Student: How does a small binder grip a surface that offers exposed backbone, small nonpolar side chains and scattered charges, when water already satisfies the polar groups? The target is a Rib/alpha-like domain-containing protein from Staphylococcus.

Target sequence: ETQLPDGTVEGRVDVGVTVTYPDGTTDHITVPVVTQNQPDNEKYEPTTTGITKVYGTPTTAAEVTGSVRIPHFPVDGKQPVVTVNDPRQLPNGKKEGQINVPVTVTYPDGTKDHMTVPVITGKQADNEKYDPITLGVVKNYGDPTTAADVTDSIQIPTYPVGGQQPVATVDDETQ

Starting minibinder: RRRVEDPKQYVGMRVLLDGELYEVLKAANADNPDADNMVAVLLRHVRTGEEFTIQLPAERLDEAQREAQR

Modelled complex:
């Protein structure tokens, strides 16, 4: 027969077969060859844009599932279900860095894709991480206070040594 | 779970997602055990023509439309 299906076109092809016997006589039959539908999880490949969050902002399941894109999936029929595998592990925003959130795409034919969505939490602001302290300035009667007396009294506990340091300035030196 | 009464209301709208402008070509309800009012939308990037389907709560689609109007 001139064409055997290569498996890339779903559906039925009837293939003709000739049986030739030793005495030279023949029989002719057809064989239906059915190529089954490609599973959805092989047909579609989900992607994600990932998620970037400001420190302190929690991430919802809907934000995670909404970052999942399914190129070429038709809207005209039953839609896949996109779920976060364990919602209890969604980032609460209190840890800088990346957490990969597992997600499952369940297609209408029951097949699944498993993927992760990276959620990146930004750095905590310095004024939230550090607190300046002072014991104040004590002067003898008649001894004027300089701006340096005031700013030298300020300490910022745990601020790293060796890098760029914070700067303290007096708001109004006439006071 | 609640569904949007008329998801086709979104067809033809422009939405801003991740700083990029898309046109909604088709829309349908997308049932989800974790969320009400989920809508599946086929989006086309206005500049590049890239197409894909995503699912968003209707509230997020409404916000994205407002953001697209600047």
């Amino acid at each position: 027969e001139t064409q055997l299906p290569d498996g890339t076109v779903e559906g039925r092809v009837d293939v003709g077969v000739t049986v030739t016997y030793p005495d030279g006589t023949t029989d002719h039959i057809t064989v239906p060859v059915v190529t089954q539908n490609q599973p959805d999880n092989e047909k579609y490949e989900p992607t994600t844009t990932g998620i970037t969050k400001v420190y302190g902002t929690p991430t919802t399941a809907a934000e995670v599932t909404g970052s999942v894109r399914i190129p070429h999936f038709p809207v005209d029929g039953k839609q896949p279900v996109v779920t976060v595998n364990d919602p209890r592990q969604l980032p609460n925003g209190k840890k800088e860095g990346q957490i990969n959130v597992p997600v499952t795409v369940t297609y209408p034919d029951g097949t699944k894709d498993h993927m992760t969505v990276p959620v990146i939490t930004g750095k905590q602001a310095d004024n939230e991480k550090y607190d300046p302290i002072t014991l104040g300035v004590v002067k003898n009667y008649g001894d004027p206070t300089t701006a340096a007396d005031v700013t030298d009294s300020i300490q910022i506990p745990t601020y790293p040594v060796g890098g760029q340091q914070p700067v303290a300035t007096v708001d109004d030196e006439t006071q | 779970r609640r569904r949007v009464e008329d998801p086709k209301q979104y067809v033809g709208m422009r939405v801003l997602l991740d700083g990029e402008l898309y046109e909604v070509l088709k829309a349908a309800n997308a049932d989800n055990p974790d969320a009400d009012n989920m809508v599946a939308v086929l989006l086309r990037h206005v500049r590049t023509g890239e197409e894909f389907t995503i699912q968003l709560p209707a509230e997020r689609l409404d916000e994205a439309q407002r953001e697209a109007q600047r």

Tutor: It has to replace that water with well-placed partners and cover nonpolar surface. The structures and outcomes here are all predicted by a model, and no binding has been measured.

At the start, the binder's fourth strand runs along a target loop, with binder T53 forming a backbone hydrogen bond to target I70. Binder F52 and I54 lie against target R69, and binder K26 forms a salt bridge with target D76. Each trial edits the binder and is compared with the parent, the best design so far.

Student: What does V41A do, in the third strand?

Tutor: It is predicted to be neutral, so the parent stays. Valine only grazes target V75, and alanine does the same, which suggests that the lost methyl groups add little. Elsewhere, binder D18 comes to rest against target T49 and binder T53 against target F73, without a net benefit.

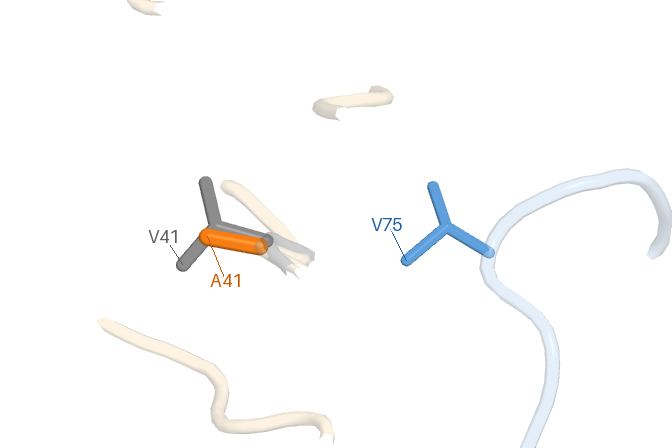
V41A beside target V75, with the old side chain in gray, the new one in orange and target residues in blue. Here and below, any dashes link polar atoms that lie close in one sampled model; a bond that most other predictions lack is treated as absent in the text.

Student: And K26E, in the second strand, with F52E?

Tutor: That ranks far lower, and the model cannot place the binder reliably. In the parent, K26 lies against target V75 and pairs with D76, so a glutamate would put like charges together. F52E also removes the ring covering target R69. Either loss could be responsible.

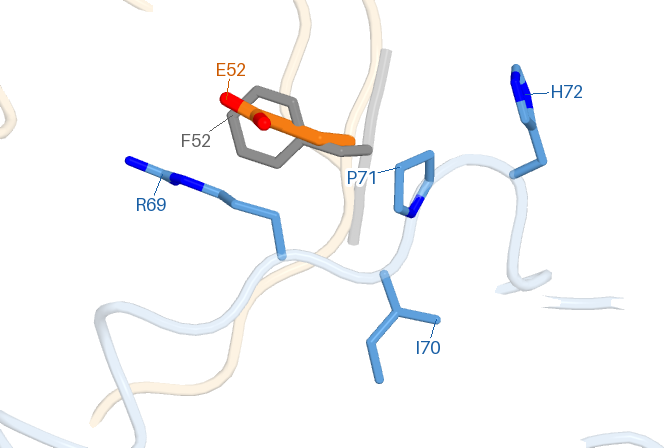
F52E with target R69, I70, P71 and H72.

Student: What about N32L with F52Q?

Tutor: Predicted binding is greatly reduced, and the binding arrangement becomes uncertain. Binder N32, in a loop, hydrogen-bonds to the backbone of target V82, which a leucine side chain cannot do. Glutamine, meanwhile, lacks the flat face that F52 presents to target R69. The two effects cannot be separated.

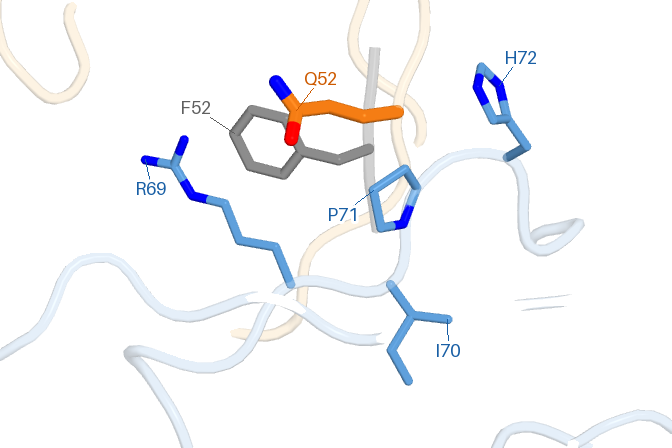
F52Q with target R69, I70, P71 and H72.

Student: How does L56M fare, in the fourth strand?

Tutor: Predicted binding is essentially unchanged, and the parent stays. Leucine sits against G66 in a target helix, where the absence of a side chain lets it approach closely. Methionine keeps no consistent contact, so that particular touch seems dispensable, at least with a similarly large nonpolar residue in place.

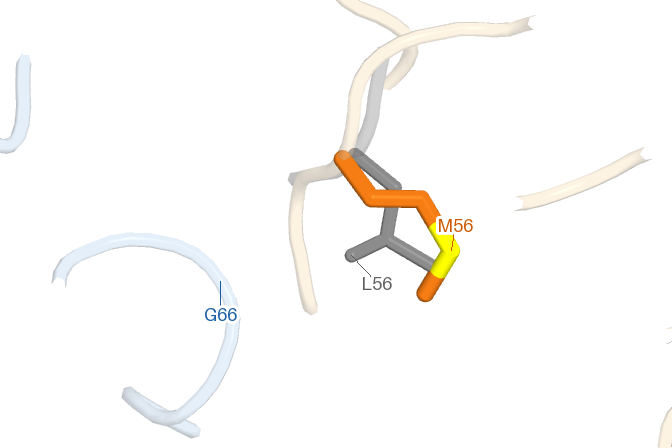
L56M near target G66.

Student: And L56A together with R60L, in the binder's first helix?

Tutor: The pair comes out behind in the prediction. Alanine loses the contact with target G66, while position 60 trades a slight approach to target E63 for a leucine resting on target A62. Since methionine loses the G66 contact without penalty, the cost may instead lie in reduced bulk at 56 or the missing positive charge near E63.

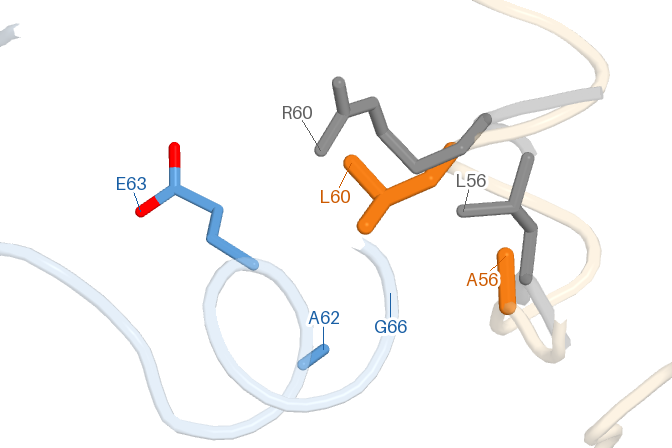
L56A and R60L with target A62, E63 and G66.

Student: What happens with V41E and R60F?

Tutor: Predicted affinity decreases, and no dependable complex emerges. Binder V41 and R60 only brush target V75 and E63, respectively, so the old contacts explain little. A charge at 41 might disturb the binder's own sheet, or losing arginine might weaken attraction to the acidic target.

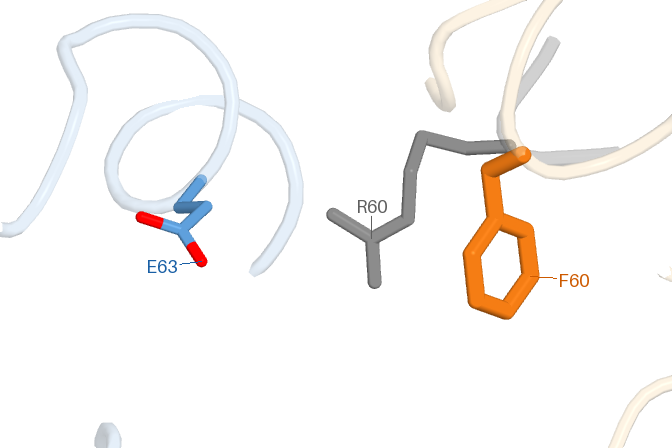
R60F near target E63.

Student: Suppose V41A is combined with its neighbor, L42E?

Tutor: That is predicted to be beneficial, and both edits enter the new parent. Because V41A alone is neutral, the gain points to L42E, by itself or in combination. Both positions skim target V75 before and after, and binder P33 loses contact with target T83, so the contacts do not explain the gain. Glutamate may simply suit a partly exposed position better than leucine.

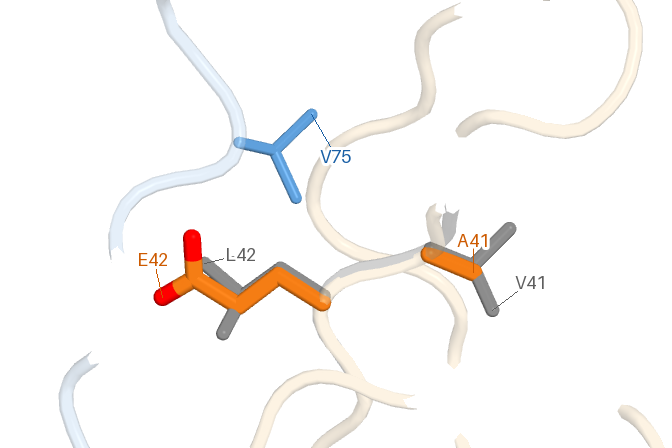
V41A and L42E beside target V75.

Student: What does F52M do on its own?

Tutor: It is predicted to be strongly deleterious, leaving the binder without a well-defined placement. This isolates position 52: the parent's phenylalanine lies against target R69, and being nonpolar is evidently not enough to replace it. A rigid aromatic face can meet both arginine's aliphatic stem and its flat, charged tip, which flexible methionine probably does less well.

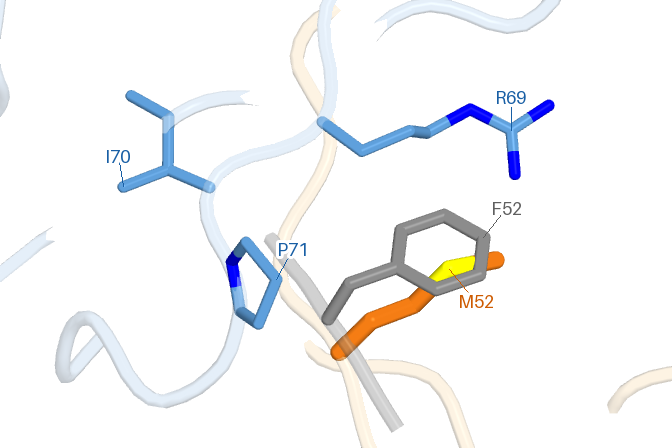
F52M with target R69, I70 and P71.

Student: And F52Y with the loop edit D34S?

Tutor: This design ranks far below the parent, and its docking is uncertain. Binder D34 has only a glancing contact with target T83. Tyrosine keeps the ring that meets target R69 but adds a hydroxyl, which may lack room or a partner. Serine could also alter the binder's loop, so tyrosine cannot take the blame alone.

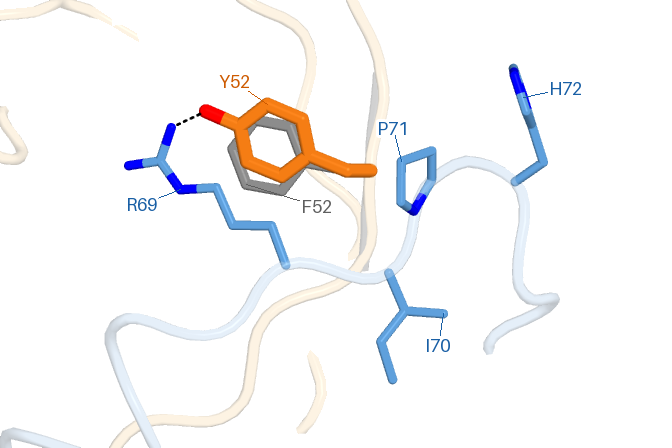
F52Y with target R69, I70, P71 and H72.

Student: How about A28H, in the second strand, with R60L?

Tutor: Predicted affinity decreases sharply, with no trustworthy model of the complex. Binder A28 just reaches target V75, so a histidine ring might crowd that loop. R60 has no lasting target contact in this parent, though removing its charge could still matter.

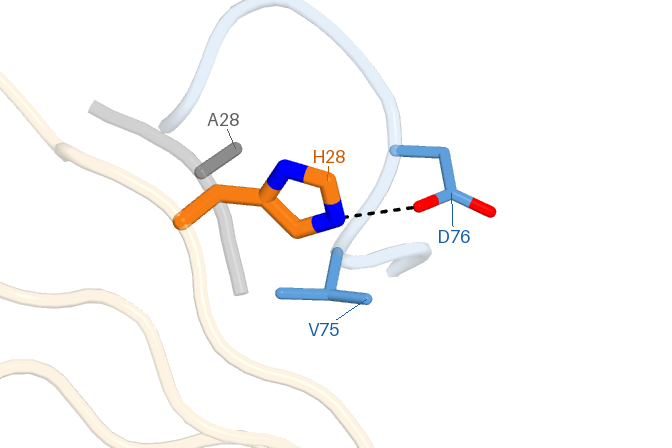
A28H near target V75 and D76.

Student: What comes of K8D and D34Y, both in loops?

Tutor: They come out ahead in the prediction and are carried forward together. Position 8 makes no regular target contact with either residue. At 34, aspartate merely grazes target T83, whereas tyrosine nestles against target A61, T65 and T83 and hydrogen-bonds to the backbone of V84. A ring with a polar tip plausibly suits this patch between helix and strand, although K8D may contribute too.

The surroundings shift as well. Binder P33 gains target T83 but loses V81, and binder I54 gains target R69. Binder N32 loses its bond to target V82, and binder P57 leaves target A62.

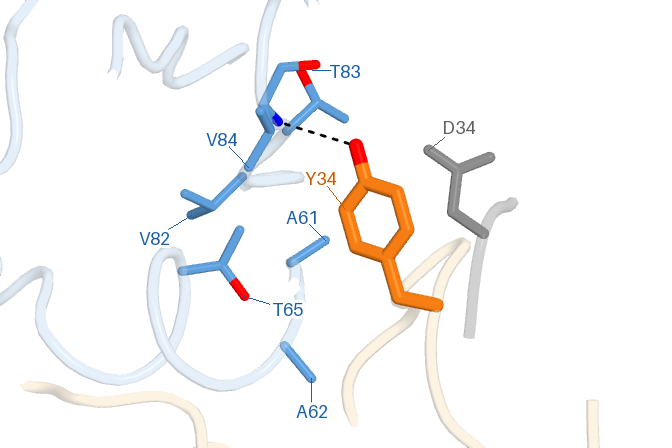
D34Y with target A61, A62, T65, V82, T83 and V84.

Student: And E51L with T53G, in the fourth strand?

Tutor: Predicted binding is much reduced. Leucine at 51 stays at the fringe of target P71 and H72, as glutamate does. Glycine keeps the backbone bond to target I70, but loses threonine's contact with target F73 and its hydrogen bond to that residue's backbone. Glycine also tends to loosen strands, making T53G the likelier cause, though it is not tested alone.

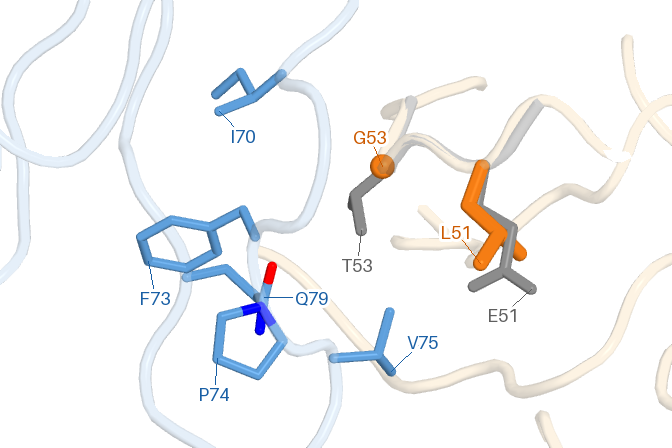
E51L and T53G, with target I70, F73, P74, V75 and Q79.

Student: What about M38V, in the third strand?

Tutor: It ranks higher and becomes the parent. Neither methionine nor valine holds a contact with the target, so the interface offers no direct explanation. Beta-branched valine favors strands and may steady the binder's sheet, but that is an inference.

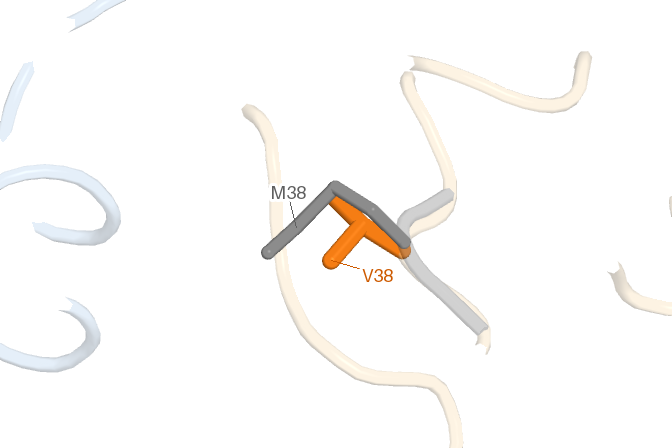
M38V, with no target residue close enough to be drawn.

Student: How do E51D and F52W fare?

Tutor: They fall far behind in the prediction. Yet aspartate turns a marginal approach to target P71 and H72 into a hydrogen bond with H72, and tryptophan keeps target R69 while also reaching P71. The contacts do not account for the drop. The larger ring or the shorter acid might strain the strand pairing; added contacts need not mean a better fit.

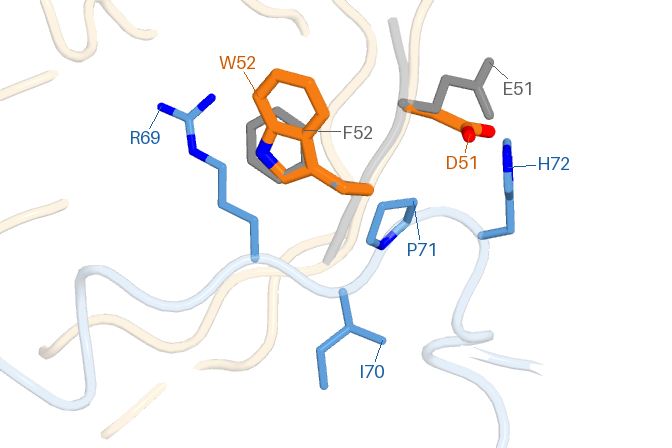
E51D and F52W with target R69, I70, P71 and H72.

Student: And Y34L with F52Q?

Tutor: The combination is predicted to be highly deleterious, and the binder's position is unresolved. In the parent, Y34 covers target A61, A62, T65 and T83 and bonds to the V84 backbone, while F52 covers target R69. Both rings go at once, so their shares of the loss are unknown.

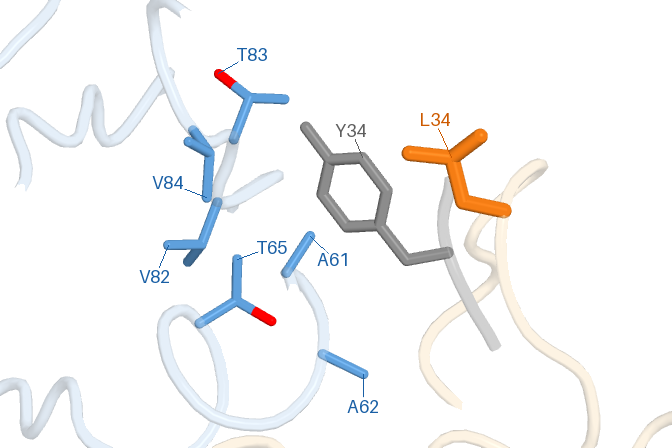
Y34L laid onto the earlier design's pose, with target A61, A62, T65, V82, T83 and V84.

Student: What if Y34L is paired with A35G, in the same loop?

Tutor: Predicted affinity decreases greatly. Leucine only skims the patch that tyrosine fills and cannot form its hydrogen bond to target V84. Glycine gives up alanine's light touch on target A62. Binder N32 also loses a bond to target T65, while binder P33 gains target V81. This fits an important role for tyrosine, although a more flexible loop could contribute.

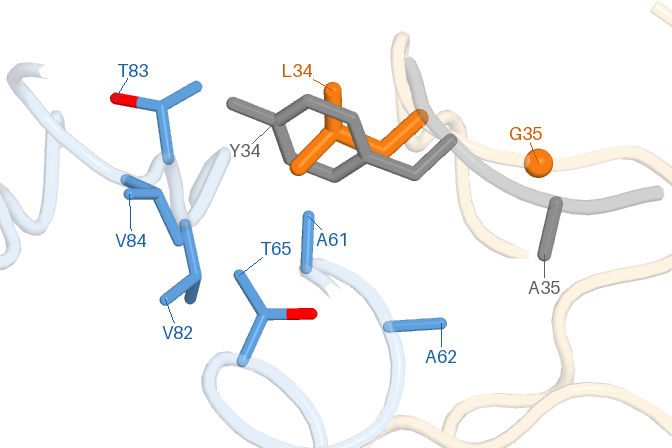
Y34L and A35G with target A61, A62, T65, V82, T83 and V84.

Student: Which design is best overall?

Tutor: The one carrying K8D, D34Y, M38V, V41A and L42E. It ranks far higher than the start, and its interface is predicted with confidence.

Final sequence: RRRVEDPDQYVGMRVLLDGELYEVLKAANADNPYADNVVAAELRHVRTGEEFTIQLPAERLDEAQREAQR

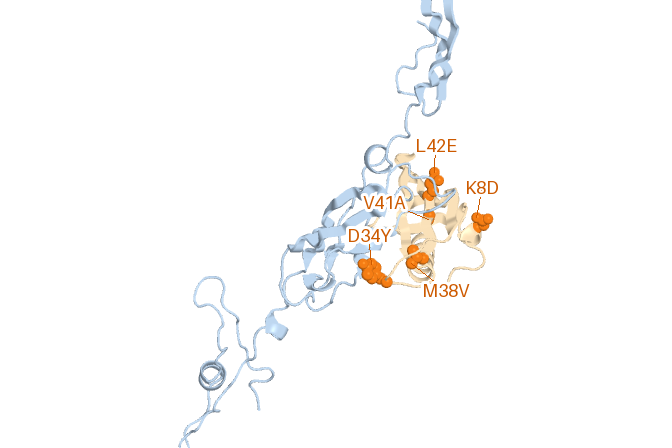
The whole final complex, with the target in pale blue, the binder in pale orange and side chains that differ from the start as orange spheres.

Student: So what does this target want from a binder?

Tutor: The predictions favor a strand laid along the target loop, with phenylalanine at binder 52 against target R69 and threonine at 53 bonding to the backbone of target I70 and F73. Alongside them, binder I54 and L56 cover target G66, and binder Q55 bonds to the backbone of target P80.

They also favor tyrosine at binder 34, filling the patch around target A61, A62, T65 and T83 and bonding to V84, with binder N32 bonding to T65. Polar partners complete the modelled interface: binder D18 and Y22 meet target R69, and binder K26 pairs with target D76. Binder E42, alongside A41, lies against target V75, and valine is preferred to methionine at binder 38.

The clearest thing to avoid is replacing F52, since every design that does so ranks far lower, though only methionine is tested alone. Paired edits also argue, less firmly, against glycine at 53, leucine at 34, an acid at 26, bulk at 28 and nonpolar replacements for R60.